The target was a carboxypeptidase regulatory-like domain-containing protein from Planctomycetia, or possibly a single domain of it. Its site combined a hydrophobic patch, built largely from strands, with loops rich in tyrosine and glutamate.

Target sequence: MSRRRLLCFVGLAILSSGLGCTANEHQYYAKPTTKVTGTVTVDGQPPGSPIVIECHPEGGLDAEHPSITQALTTPEGTFAFSTYEEGDGIPAGKYQITFFWGKFNPVSASFVGPDKLKNRYAKPDKTPITLDVSGDQPIDMGVIALTTK

Starting minibinder, 72 residues: DPRREEREYEIESADRRWRVRLNVRAGERPLRAALRPADRLSASAAPLTLPVAYLDDDGVPRMARARVERID

Predicted starting complex, target first:
């Protein structure tokens, strides 16, 4: 496949009209979101390594327009949820919030166990942490104190 | 933002082909994660955004947002 530049060997810097319409940006489905932030401690201390935080919508994922809301903690334990864009927050709804404190496995490119929180917060039906996102004002969840007991 | 790059891949998952557009910090290595769009999506879903974990050049885990669409 030869490049179009071969056809323009005359040294011409003409913008090619062979580019069809630059279609306006393709629309991604995105619900409105509310910014949500917080800080995690474990046994009263910053975690020091990433905890994966996920919002689990009550009633399950939207089958037509599924989305995944997650955050990673900083070493200090701060986090901000992202759904469609970095830091954009969480769509309106009610959520159980899970926490998974594993290690990053570079082969699988995922966080794997064992969970240093001993699975105390890893399942939506077992975590005590919930959030109701119903307004448009940013939400600061404050300090979420987890334990390893 | 000149410190971010968009990279584009085509991958095969669940006997479908997918275009993945990933916005990462400049100089970061490509992700090796197995992206499983079909596990989370209907077969006819519009393009959507998924989280993807990776290691940056300093070995620090980070999360990026991948924009994923089916192309077959």
């Amino acid at each position: 496949m030869s490049r179009r530049r071969l056809l323009c060997f005359v040294g011409l810097a003409i913008l090619s009209s062979g580019l069809g319409c630059t279609a306006n940006e393709h629309q991604y489905y995105a619900k409105p979101t509310t910014k949500v932030t917080g800080t995690v401690t474990v046994d009263g201390q910053p975690p020091g390594s990433p905890i994966v935080i996920e919002c689990h919508p009550e009633g399950g994922l939207d089958a037509e327009h599924p989305s995944i809301t997650q955050a990673l903690t900083t070493p200090e334990g701060t986090f901000a949820f992202s759904t469609y864009e970095e830091g954009d927050g969480i769509p309106a709804g009610k959520y159980q919030i899970t926490f998974f404190w594993g290690k990053f496995n570079p082969v699988s490119a995922s966080f794997v166990g064992p969970d240093k929180l001993k699975n105390r917060y890893a399942k939506p039906d077992k975590t005590p942490i919930t959030l109701d996102v119903s307004g448009d004002q940013p939400i600061d969840m404050g300090v979420i104190a987890l334990t390893t007991k | 933002d000149p410190r971010r790059e968009e990279r584009e891949y085509e991958i095969e998952s669940a006997d479908r082909r997918w275009r993945v557009r990933l916005n990462v910090r400049a100089g970061e290595r490509p992700l090796r994660a197995a992206l499983r769009p079909a596990d989370r999506l209907s077969a006819s879903a519009a393009p959507l955004t998924l989280p993807v974990a990776y290691l940056d050049d300093d070995g620090v885990p980070r999360m990026a947002r991948a924009r994923v669409e089916r192309i077959d």

All the structures and binding outcomes here were computational predictions, and none came from an assay. In the starting model, binder A53, L55 and P61 covered the patch around target F104 and F111. The binder's helix and third strand lay against target P66 and I68, while its R4 and R67 paired with target E86 and E85. Each mutant was built on, and compared with, the best design so far, which I call the parent sequence.

When L48H was modeled, in the binder's third strand, the predicted complex was stabilized. The leucine had only grazed target Y28 and P66, whereas the histidine settled against P66. The binder shifted, bringing its L31 to target P106, its A45 to target P66 and its E69 into a hydrogen bond with target H26. A flat ring often sits well on a proline, which may have encouraged the new seating. H48 was carried forward.

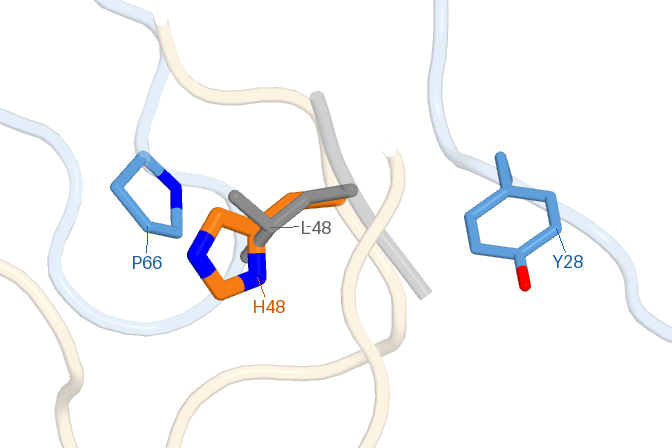
L48H beside target Y28 and P66, with the old side chain in gray, the new one in orange and target residues in blue. Each close-up shows one of several predicted models, with close polar atoms joined by dashes; the text follows the consensus of the predictions, so the two can differ.

The next mutant combined P47I, in the loop before the third strand, with P61F, in the fourth. The way I saw it, the pair was a large loss for predicted binding. Binder P47 had rested on target Y28 and shared a backbone hydrogen bond with Y29, and binder P61 had lain against target F104 and F111. The mutant could not be placed reliably, so there were no new contacts to read. Both rigid prolines may have helped shape the binding face, but I could not divide the blame, and neither swap was kept.

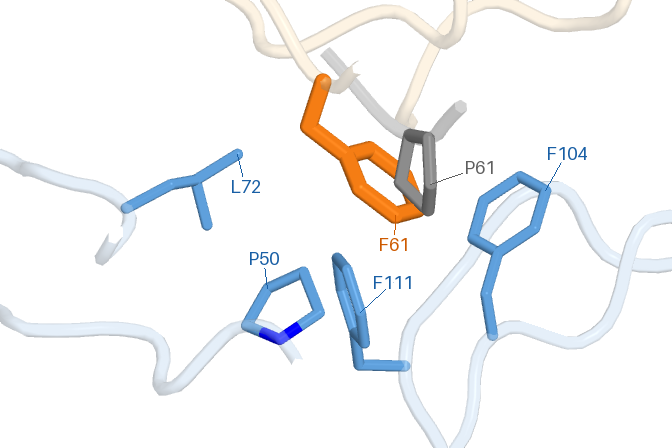
P61F with target P50, L72, F104 and F111.

Bottom line on the loop swaps R4A and A46R: predicted binding was essentially unaffected. Binder position 4 gave up its salt bridge to target E86. Meanwhile R46 kept the alanine's backbone hydrogen bond to target E64, added a salt bridge to that residue and leaned on both E64 and H65. One charge pair may simply have compensated for the other, though the binder also moved off target P106 and H26. The parent sequence stood.

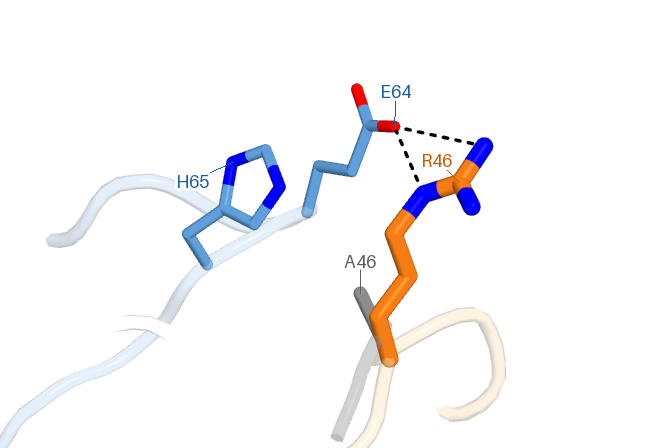
A46R with target E64 and H65.

With R19T in the second strand and P61I in the fourth, predicted binding was weaker than for the parent sequence. Binder position 19 had no consistent contact either way. I61 still met target F104 and F111 and also reached P50, but binder L31 and E69 lost their partners. I suspected the swap at the interface, although this mutant could not exclude an effect of R19T on the fold. Both were dropped.

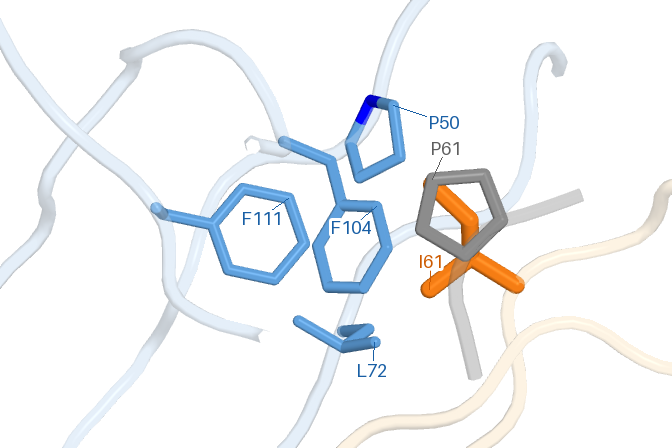
P61I with target P50, L72, F104 and F111.

When P30A in the helix and A53F in the third strand were modeled together, the complex was predicted to be more stable. Binder A53 had reached only target F104, while the phenylalanine spanned L72, F104 and F111. A30 just brushed target A109. In the adjusted pose, binder R29 met target V107, P37 met target I68 and T49 made a backbone hydrogen bond to target S67, while contacts from binder R4, R21 and L31 fell away. Fuller coverage of the hydrophobic patch seemed the likeliest explanation, though removing a helical proline could also have helped. Both swaps joined the parent sequence.

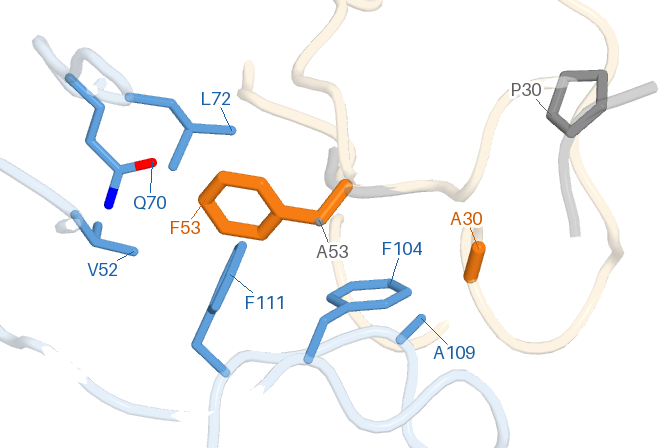
A53F and P30A with target V52, Q70, L72, F104, A109 and F111.

As I read the prediction, R65F in the fourth strand was a non-event for binding. The arginine had hydrogen bonded to the backbone of target I68 and T83 and lain along S82, T83 and E85. Phenylalanine could not make those bonds, but it covered the whole target stretch from S82 to E86, and a shift let binder R40 pair with target E54. The gains apparently offset the losses, and R65 stayed.

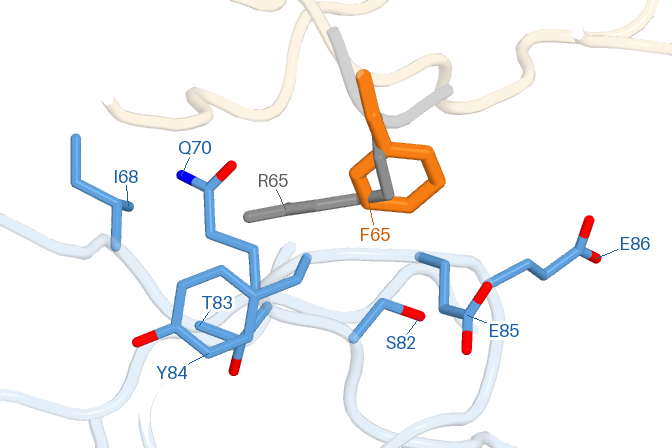
R65F with target I68, Q70 and S82 through E86.

The bottom line on S42M, in the loop after the helix, was no real change in computed binding. The serine had touched target A63, and the methionine found no lasting partner. The backbone hydrogen bonds from binder A46 and P47 to target E64 and Y29 also disappeared. The contacts did not explain why those losses cost so little. The swap was not retained.

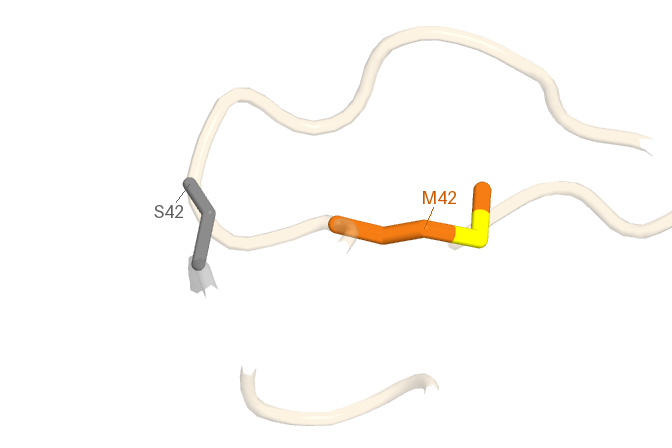
S42M, with the old binder overlaid on the new pose and no target residue near enough to draw.

With A30L in the helix, modeled binding was weaker than for the parent sequence. The alanine had skimmed target A109, and the leucine only skimmed P106. The binder moved, recovering its R4 salt bridge but pulling its R29, P37 and L41 away from target V107, I68 and P66. I inferred that the extra bulk displaced the helix without earning a useful contact of its own. A30 remained.

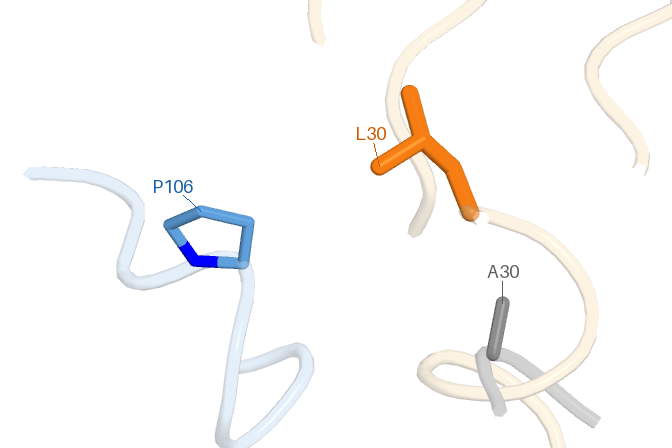
A30L near target P106, with the old binder overlaid on the new pose.

When P61I was modeled alone, the predicted complex was destabilized. Proline and isoleucine both contacted target P50, F104 and F111, yet the pose changed and the helix contacts of binder R29, P37 and L41 were lost. This time the cost belonged to position 61 alone. The compact proline ring probably set a local geometry that a larger hydrophobic side chain could not reproduce, and it stayed in the parent sequence.

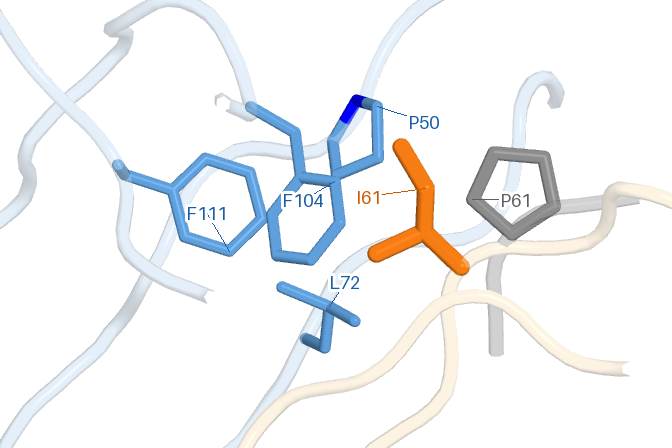
P61I with target P50, L72, F104 and F111, the old binder superposed on the new pose.

To my eye, T49G with L50P, both in the third strand, was a severe loss for predicted binding. Binder T49 had made a backbone hydrogen bond to target S67 and rested on Y84, and binder L50 had sat against target I68. No trustworthy pose emerged for the mutant. Glycine loosens a strand and proline removes a backbone hydrogen bond donor, so together they plausibly disrupted a segment central to the interface. The pair was discarded.

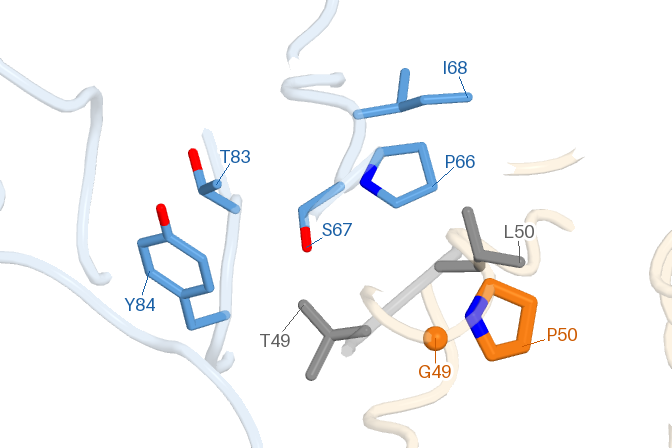
T49G and L50P with target P66, S67, I68, T83 and Y84, the mutant overlaid on the earlier design's pose.

Bottom line on R29L in the helix plus R67W in the fourth strand: poorer predicted binding. L29 gave up the arginine's contact with target V107, while W67 kept target Y28 and added H26. The binder repositioned, gaining contacts through its A34 and R40, but its P47 came off target Y28 and Y29 and its P37 off target I68. The tryptophan may have crowded the Y28 region, or the loss at V107 may have mattered. Both arginines were retained.

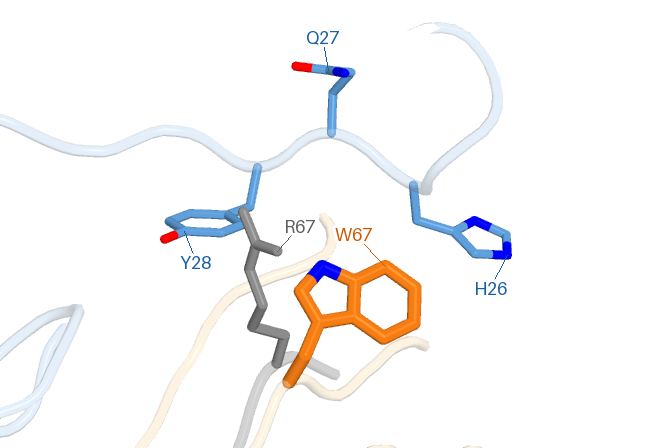
R67W with target H26, Q27 and Y28.

With L41W in the helix and T49H in the third strand, expected binding was about the same as for the parent sequence. W41 held the leucine's contacts with target L61 and P66 and added I68. H49 stayed on target Y84 and reached Y28, but lost the hydrogen bond to S67, and the backbone bonds from binder A46 and P47 went too. Wider side-chain packing seemed to have been traded for backbone pairing, and neither swap was adopted.

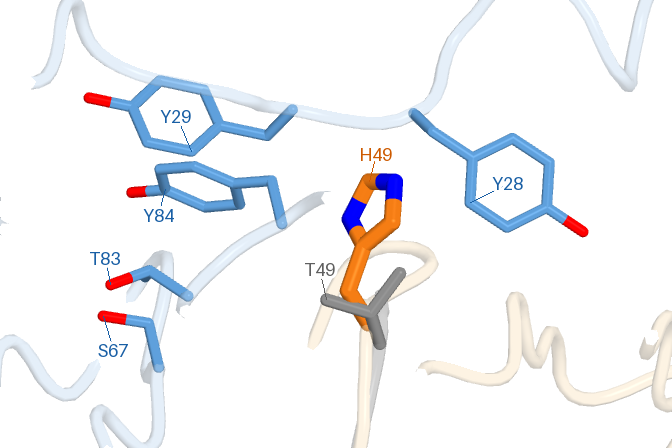
T49H with target Y28, Y29, S67, T83 and Y84.

When V24P in a loop and P37Q in the helix were modeled, the predicted complex was greatly stabilized. Neither new residue touched the target consistently, and Q37 actually gave up the proline's contact with target I68. Elsewhere, binder R3 formed a salt bridge with target E85, and binder R36 and S44 bonded to the backbone of target S108 and E64, while binder A45, A46 and T49 lost contacts. That exchange hardly explained so large a gain. My guess was a better organized binder, since proline can stiffen a loop and glutamine suits a helix. Both swaps were carried forward.

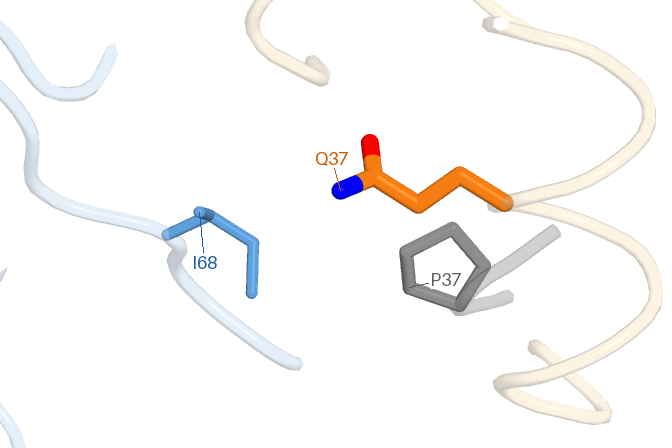
P37Q with target I68.

The way I saw it, V20I in the second strand with A46T in the loop before the third was a gain for predicted binding. Binder position 20 had no stable contact before or after. A46 had by now only grazed target H65, whereas T46 packed against it, restored the backbone pairing with target E64 and offered a further hydrogen bond to that backbone. Binder A45 settled onto target E64 and P66 as binder S44 let go. Threonine's hydroxyl and methyl looked well matched to this loop, although I20 might have helped within the fold. Both entered the parent sequence.

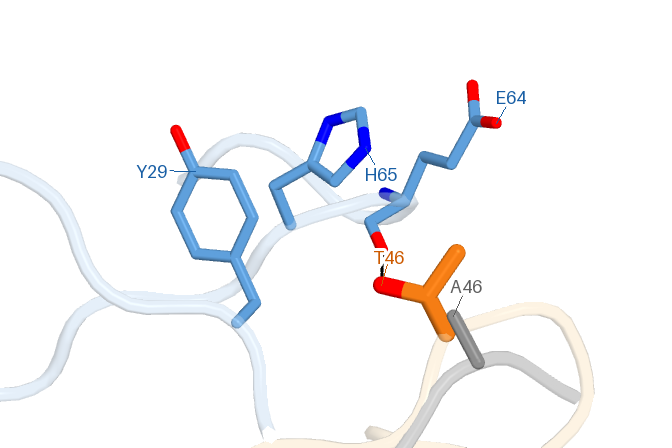
A46T with target Y29, E64 and H65, the old binder overlaid on the new pose.

The bottom line on T46N with P61W was poorer binding in the model. N46 still bonded to the backbone of target E64, but lost the backbone-to-backbone pairing and the packing on H65. W61 added target L72 to the proline's partners, yet the binder shifted, its R29 moved from target V107 to F104 and P106, and its R3 salt bridge broke. Either swap could have been responsible, though the result fitted the earlier trouble with larger residues at position 61. Neither was kept.

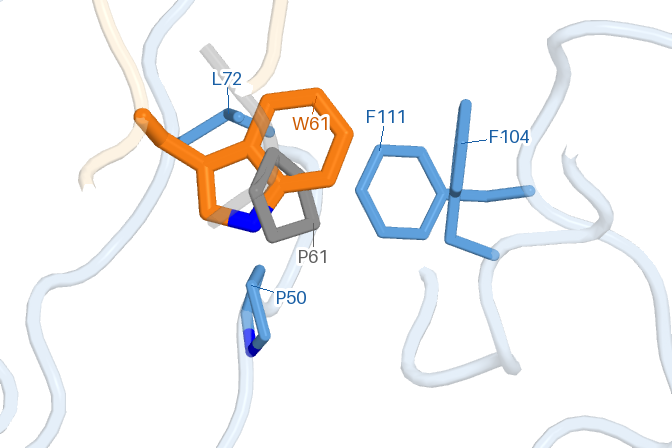
P61W with target P50, L72, F104 and F111.

With R32L in the helix, predicted binding was about level with that of the parent sequence. Neither side chain engaged the target in any lasting way, so although the pose moved, the charge here seemed to matter little. R32 stayed.

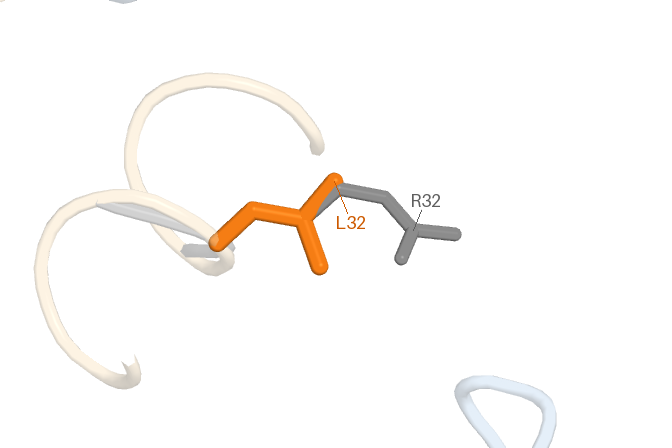
R32L, with the old binder superposed on the new pose and no target residue close enough to show.

When M63S was modeled in the fourth strand, the computed stability of the complex was essentially unaffected. The methionine had lain against target Q70, and the serine made only glancing contact with L72 and E86. The binder shifted and lost some packing through its A45 and R65, with no evident penalty. I took the methionine's contact to be dispensable, but the swap brought no advantage and was left out.

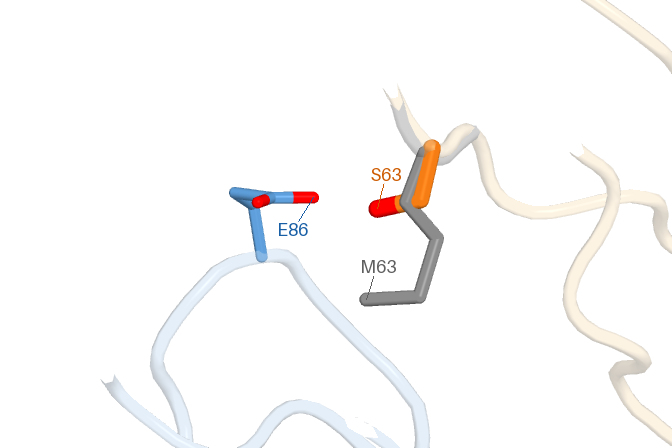
M63S near target E86, with the old binder overlaid on the new pose.

The best design overall carried V20I, V24P, P30A, P37Q, A46T, L48H and A53F. Its interface was modeled with confidence, and it was predicted to bind far better than the starting design.

Final sequence: DPRREEREYEIESADRRWRIRLNPRAGERALRAALRQADRLSASATPHTLPVFYLDDDGVPRMARARVERID

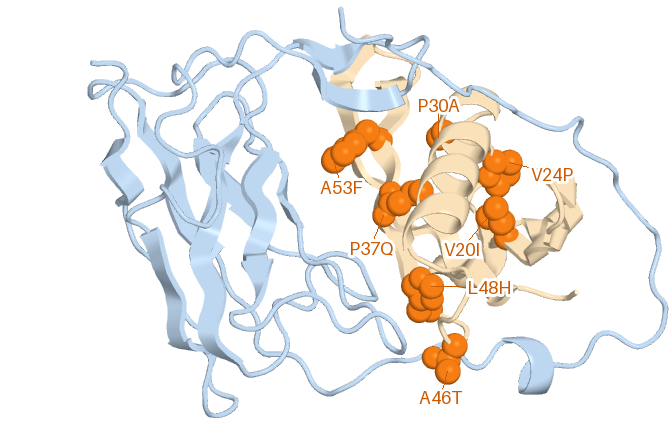
The whole final complex, with the target in pale blue, the binder in pale orange and the side chains that differ from the start as orange spheres.

For this target, the predictions favored a binder that covered the hydrophobic patch around target F104 and F111 with an aromatic ring at binder position 53, flanked by leucine at 55 and a compact proline at 61. Along target E64 to P66, they favored a small hydrogen-bonding threonine at binder 46 and a histidine ring at 48. Binder P47 held target Y28 and Y29, while binder T49 and P51 carried the third strand across target Y84, I68 and Q70. Arginines at binder 3, 65 and 67 complemented the acidic target pair E85 and E86, although phenylalanine did about as well at 65. Behind these contacts, the better designs had proline in the loop at 24 and none in the helix at 30 or 37. Of the retained swaps, only L48H was tested alone, so the other preferences rested on pairs.

The predictions tolerated the changes tried at binder 32, 42 and 63. They disfavored larger hydrophobic residues at 61, leucine at 30, the combination of R29L and R67W, and especially the paired replacement of P47 and P61 or a glycine and proline at 49 and 50. A side chain that touched more of the target was often no better, apparently because the rest of the binder had to stay seated as well.